# A minibinder interface with the molybdopterin synthase sulfur carrier subunit

The target is the bacterial molybdopterin synthase sulfur carrier subunit.

Target sequence: MIKVLFFASLREQLGCDAIEVPADALGSVADLRSTLAGKGEAWQAALSHEQLQVAVNQELSNMQAAISDGDEIAFFPPVTGG

Starting binder: PSGRMRLLMYLFNLIESILNDPDAPDFDINVAIDLFFWLQGLPESDAEKVKSMPKKEKYKVAEVMYAVVKEEIERAQ

This is the structural model for those sequences.
């Protein structure tokens, strides 16, 4: 299983703070993102942002990064900055 | 730098931006809180308590987070 965390406004948009997804057929963060976007319109909207940020196992990462069973993936929105 | 160091630096820069802006969006502050608690291995329930605080109190927490992240970056260098 892969554990997926959602931070800040993503939690409110999706109505969940974390889910677990089977690792089968998921090779990359992009694969995971695409699978999750298919869950519904709210998911597609939340996860389609061009500047969506991702961290894999507490390391800042990107959508092309490889993922494996047991990984922890956090999605968080781009910051606006001041 | 390692992926963890890049994330710590991302968080450090975010917190610095918050502390330099008396009108920082709650959106940015809440991202910083969630990232910090996750990186420190602190309970998510405690992060939710901090995010529920008045904005003035969140700035006090941000000062503490800033010091902790700065020290962690310095130890790794």
């Amino acid at each position: 299983m892969i554990k997926v965390l959602f931070f800040a406004s993503l939690r409110e948009q999706l109505g969940c703070d974390a889910i677990e997804v089977p690792a089968d057929a998921l090779g990359s963060v992009a694969d995971l993102r695409s699978t999750l976007a298919g869950k519904g319109e709210a998911w597609q909207a939340a996860l389609s942002h061009e500047q969506l940020q991702v961290a894999v196992n507490q390391e800042l990462s990107n959508m092309q990064a490889a993922i494996s069973d047991g990984d922890e993936i956090a999605f968080f929105p781009p910051v606006t900055g001041g | 730098p390692s992926g963890r160091m890049r994330l710590l630096m991302y968080l450090f820069n975010l917190i610095e931006s918050i502390l330099n802006d008396p009108d920082a969006p709650d959106f940015d502050i809440n991202v910083a809180i969630d990232l910090f608690f996750w990186l420190q291995g602190l309970p998510e329930s405690d992060a939710e308590k901090v995010k529920s605080m008045p904005k003035k109190e969140k700035y006090k927490v941000a000062e503490v987070m800033y010091a902790v992240v700065k020290e962690e970056i310095e130890r790794a260098q």

All structures and binding effects here are computed predictions, not experimental measurements.

## Helix 2 and the target around A8

The first design swaps N30D in binder helix 2. This variant is predicted to bind the target better. Both asparagine and aspartate only graze target A8, while binder S17 gains a contact with target G81, so the cause is unclear. This design becomes the template, the best so far, on which further swaps are made.

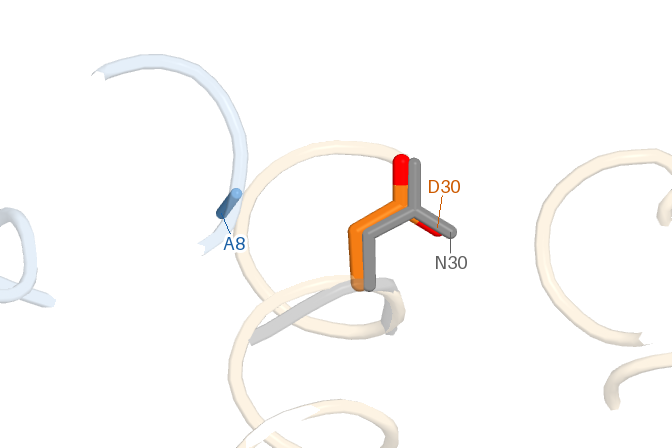
N30D beside target A8, with the old side chain gray, the new one orange and the target blue. Dashes in these pictures mark polar contacts in a single prediction; the discussion ignores those that don't recur across predictions.

For this binder, F27N, D28K and F37A together help predicted binding greatly. Where F27 only brushes target A8, N27 hydrogen-bonds to the backbone and side chain of target S9. K28 keeps the contact with target V79 but loses aspartate's hydrogen bond to target T80, and position 37 has no lasting contact either way. Pairing an amide with serine plausibly helps, though this design cannot apportion credit. All three swaps enter the template.

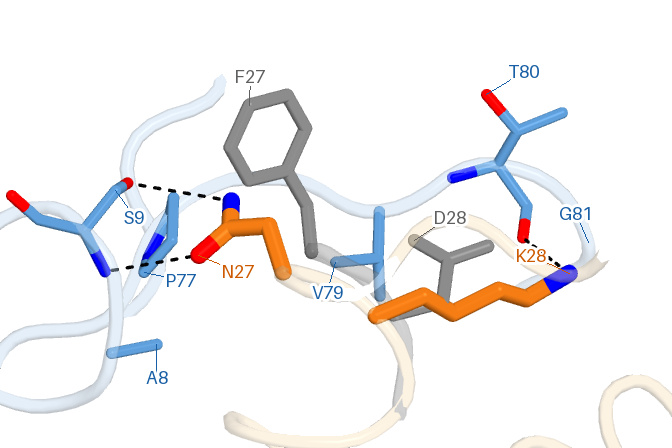
F27N and D28K near target A8, S9, V79 and T80.

## Helix 3 and the hydrophobic centre

If E44A were made, predicted binding would be essentially untouched. In helix 3, E44 forms a salt bridge with target R11 but also lies near the negative target D17. Alanine removes both attraction and repulsion, which may cancel. The template keeps E44.

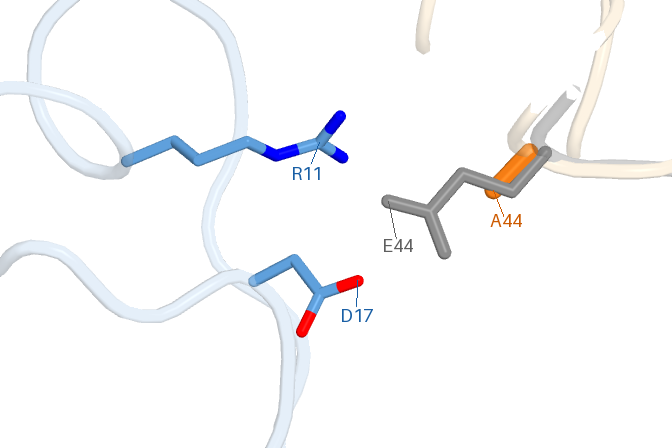
E44A beside target R11 and D17.

With K28E, W38S and E44A, modelled affinity decreases sharply. Binder W38 lies against target L5, F7, A55, Q58, E72 and A74, hydrogen-bonding to Q58 and E72. The small serine reaches only F7. E28 adds hydrogen bonds to target T80, and E44A alone is neutral, so losing the broad indole ring is the likeliest cause. The template stands.

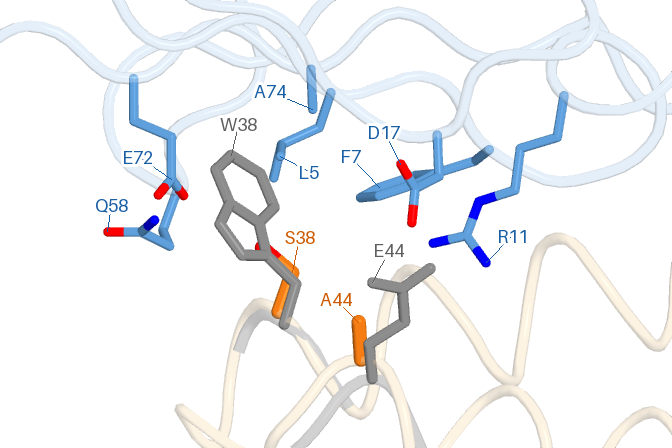
W38S and E44A with target L5, F7, R11, D17, Q58, E72 and A74.

Consider R4Q, L35V and L39Q. Relative to the template, expected affinity is much lower. Binder position 4 trades its hydrogen bond to target Q58 for contact with E59, and binder Q39 scarcely reaches Q58, where leucine rests. The shorter V35 keeps target F76 but loses F7. Binder N27 and K28 also lose contacts. No single swap can be blamed, and none is kept.

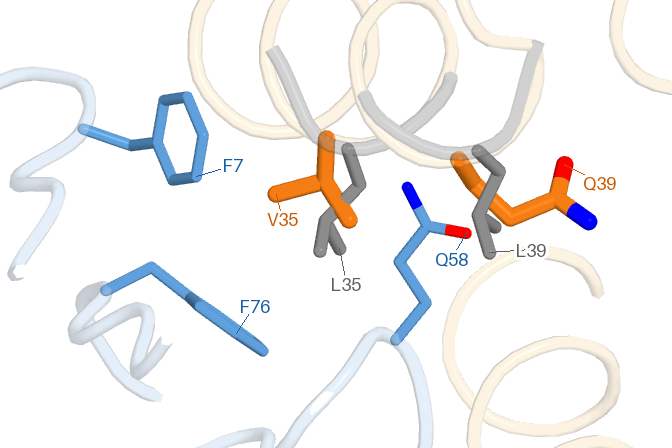
L35V and L39Q near target F7, Q58 and F76.

The status of D34I is a predicted affinity far below the template's. Binder D34 touches target F7, accepts a hydrogen bond from the A8 backbone and pairs with R11. Isoleucine can supply neither polar interaction, which may explain the loss, but the variant cannot be placed reliably on the target. D34 stays.

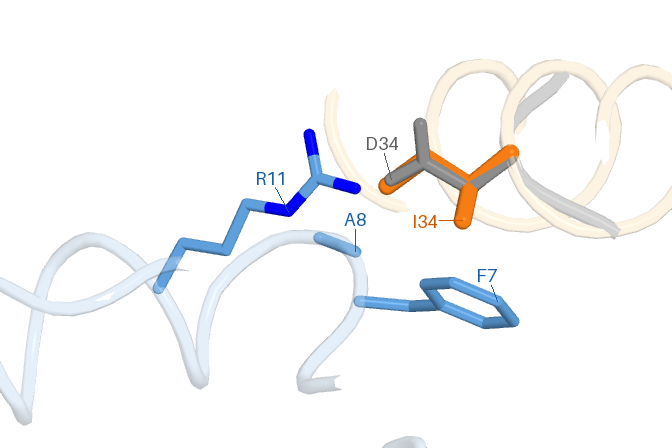
D34I laid onto the template's pose, beside target F7, A8 and R11.

## Helix 4 and the face of helix 1

The A67P variant is thought to leave the binder better able to bind the target. Neither residue at this helix 4 position holds a target contact, and binder E44 stops resting against target R11 and D17. Proline usually disturbs a helix, and the contacts do not explain the gain. A67P joins the template.

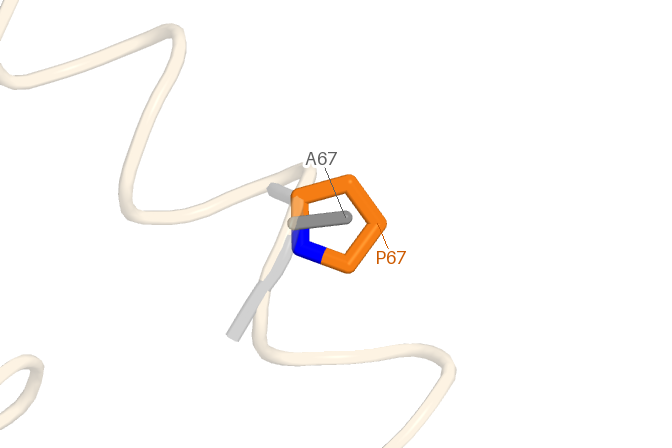
A67P, with no target residue near enough to draw.

For this binder, Y10S hinders predicted binding. The helix 1 tyrosine covers target L60 and F76, whereas serine merely skims target V79. Binder V31 also loses F76. A large ring appears to suit this nonpolar patch better than a small hydroxyl group, and Y10 remains.

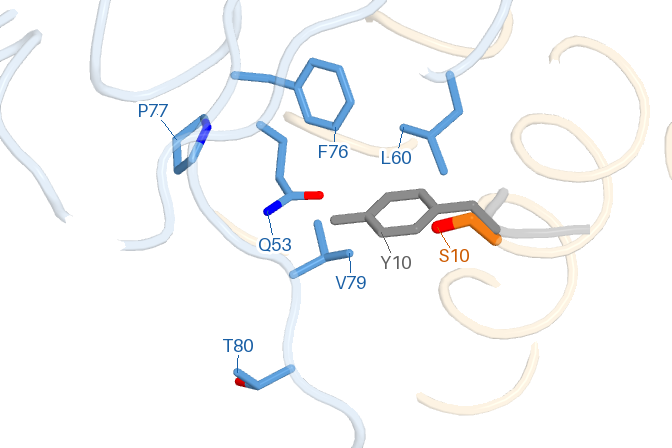
Y10S near target L60, F76 and V79.

If E57G were made, modelled binding would stay about the same. Neither glutamate nor glycine at this helix 4 site steadily engages the target, which fits the outcome. The swap is not carried forward.

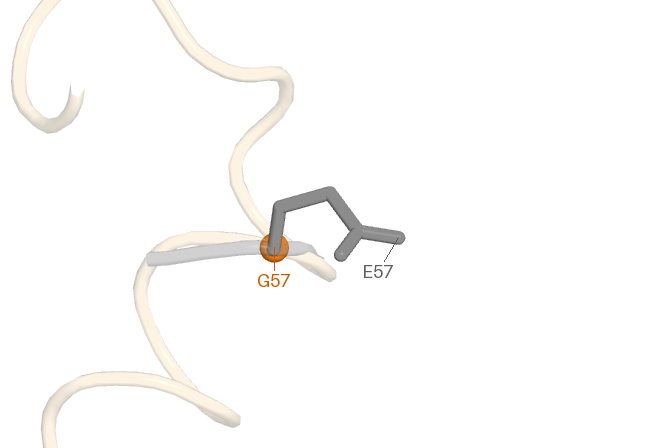
E57G, with no target residue within drawing range.

With R4P, L7I and L35F, computed affinity falls steeply. Proline gives up the hydrogen bond to target Q58, and binder G3 and R6 lose theirs to the target L60 backbone. I7 still touches target Q58 and L60 and adds E59, while F35 keeps target F7 and F76. Since those packing partners survive, a disturbed start of helix 1 is a reasonable suspect. The template is unchanged.

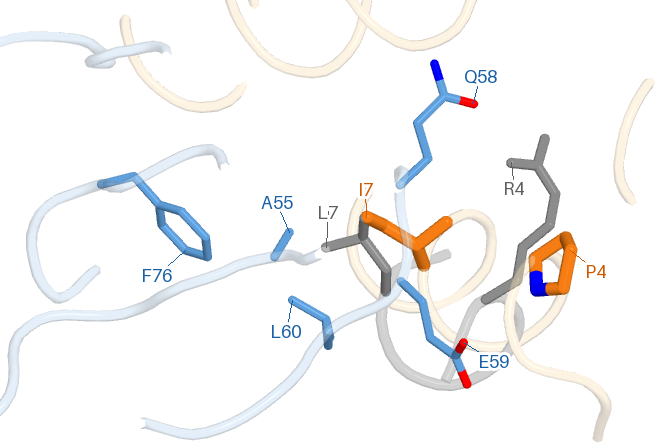
L7I and R4P near target Q58, E59 and L60.

Consider R6L, L7N and D34L. Predicted affinity is greatly lowered, and no dependable bound arrangement emerges. In the template, R6 hydrogen-bonds to the target L60 backbone, L7 lies against target Q58 and L60, and D34 engages target F7, A8 and R11. Another nonpolar residue at 34 echoes D34I, although the helix 1 swaps may also contribute. All are dropped.

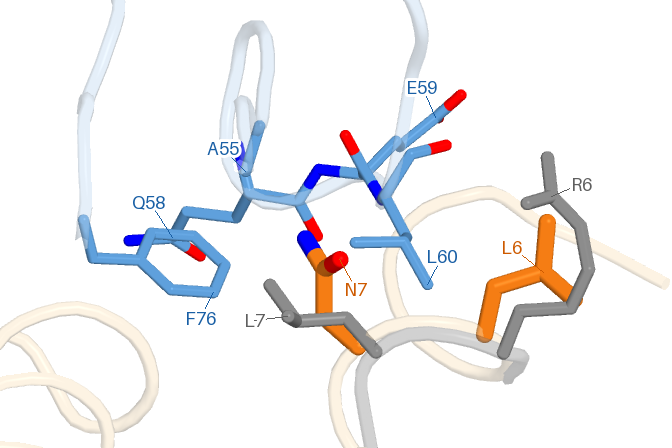
L7N and R6L laid onto the template's pose, near target Q58, E59 and L60.

## The charged edge at target R11

The status of E44A, now on the template containing P67, is a predicted affinity roughly retained. Alanine removes a negative charge near target D17. Binder E48 gains packing against target R11, while binder D34 loses its salt bridge to R11 and binder V31 loses target F76. This suggests that the salt bridge alone does not explain the importance of D34. The template keeps E44.

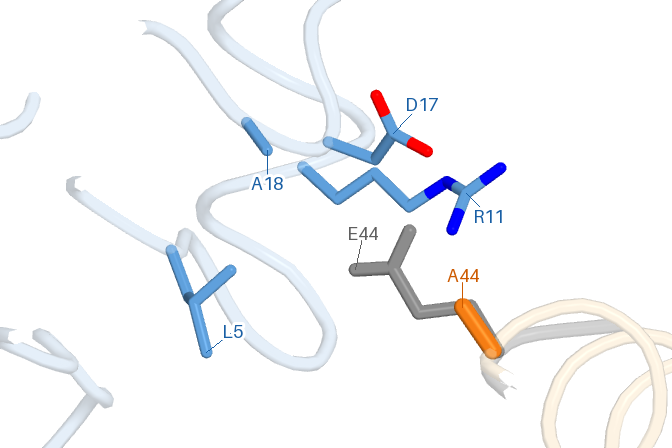
E44A with target L5, R11, D17 and A18.

The E48D variant is expected to leave the binder about as able to bind the target. The shorter acid preserves the salt bridge to target R11, although it sits near the like-charged target D17. Either length seems acceptable, and E48 stays.

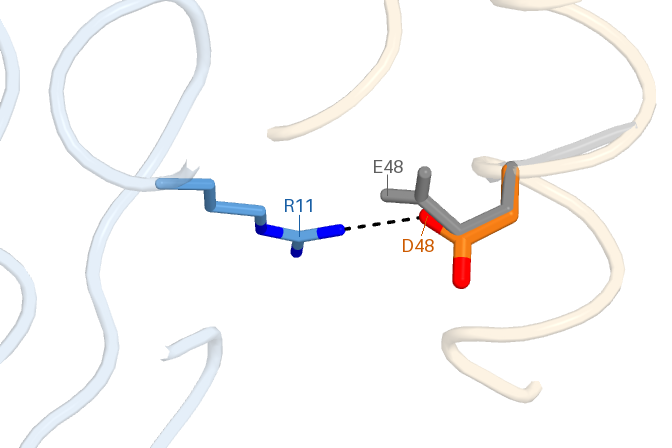
E48D beside target R11.

## Helix 2 beside target S9

For this binder, N27R hinders modelled binding. Arginine leaves target S9, instead touching target P77 and hydrogen-bonding to the P78 backbone. These contacts apparently do not replace the short amide's bonds to serine, and the swap is set aside.

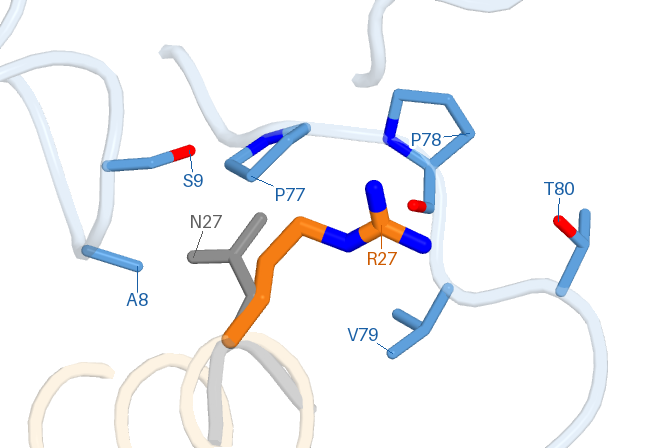
N27R near target S9, P77 and P78.

If N27F were made, restoring the starting residue, predicted binding would be compromised. Phenylalanine rests on target V79, as binder Y10 now does, but its ring cannot make the hydrogen bonds to target S9. This reversal isolates position 27 and supports a share for asparagine in the earlier three-swap gain. N27 stays.

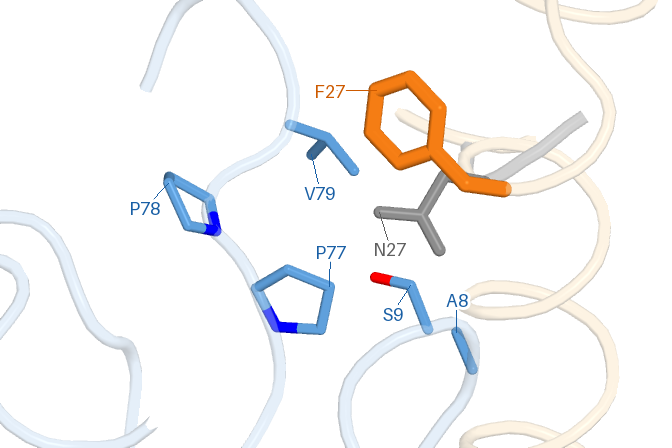
N27F near target A8, S9 and V79.

## The start of helix 1

The G3K variant's computed affinity decreases sharply. Binder G3 forms a backbone-to-backbone hydrogen bond with target L60. With lysine that bond disappears, binder K3 and L7 touch target E59, and binder R6 loses its hold on L60. Having no side chain probably lets glycine bring the backbones close. The template retains it.

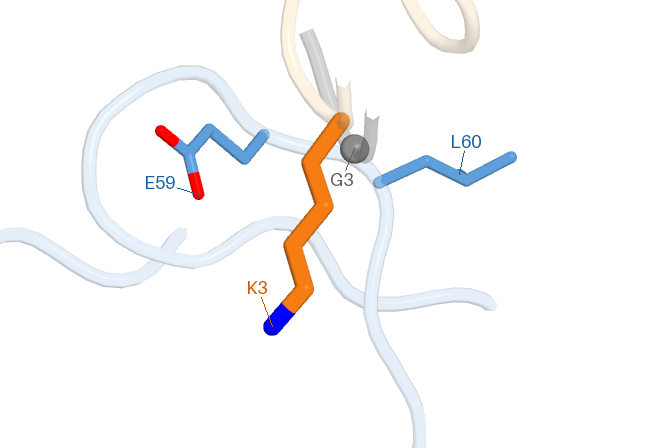
G3K beside target E59 and L60.

Consider R4P alone. Relative to the template, expected affinity is far lower. The hydrogen bond to target Q58 goes, binder R6 loses its bond to the target L60 backbone, and binder Y10 leaves L60. This swap could therefore suffice to explain the earlier loss with L7I and L35F. Proline both removes arginine's side chain and constrains the backbone, and either may matter. R4 stays.

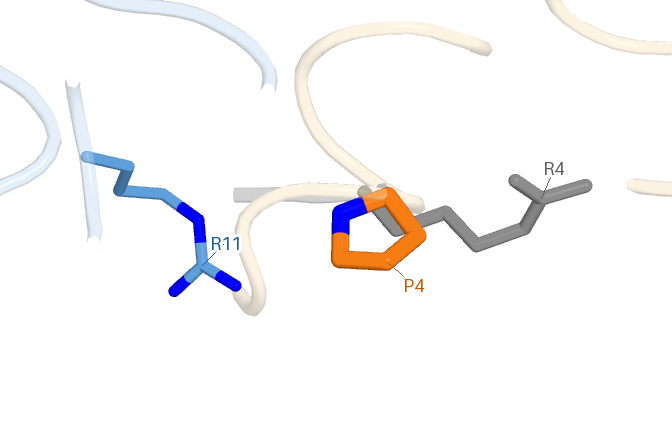
R4P, with the old binder laid onto the new pose and target R11 drawn.

## What the target asks of a binder

The best design carries F27N, D28K, N30D, F37A and A67P, and is predicted to bind far better than the start.

Final binder: PSGRMRLLMYLFNLIESILNDPDAPDNKIDVAIDLFAWLQGLPESDAEKVKSMPKKEKYKVAEVMYPVVKEEIERAQ

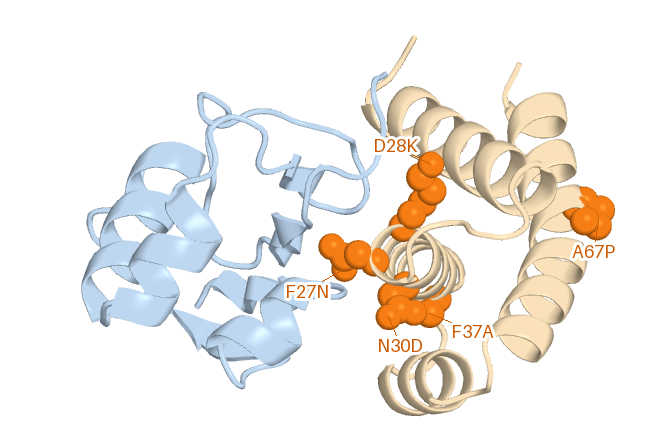
The final complex, with the target pale blue, the binder pale orange and side chains that differ from the start as orange spheres.

Along the target's Q58 to L60 loop, the predictions favor glycine at binder position 3 for close backbone approach, arginine at 4 to bond with Q58, and a large ring at 10 over target L60 and F76. In helix 2, they favor asparagine at 27 for target S9 and aspartate at 34 beside target F7, A8 and R11. Bulky nonpolar binder residues L35, W38 and L39 appear to carry the central packing, though they are changed only in combined swaps. D30 and P67 are favored for reasons the contacts leave open, while positions 44, 48 and 57 tolerate the swaps tried.

The predictions argue against lysine at binder position 3, proline at 4, serine at 10, arginine or phenylalanine at 27, a nonpolar residue at 34 and, probably, a small one at 38.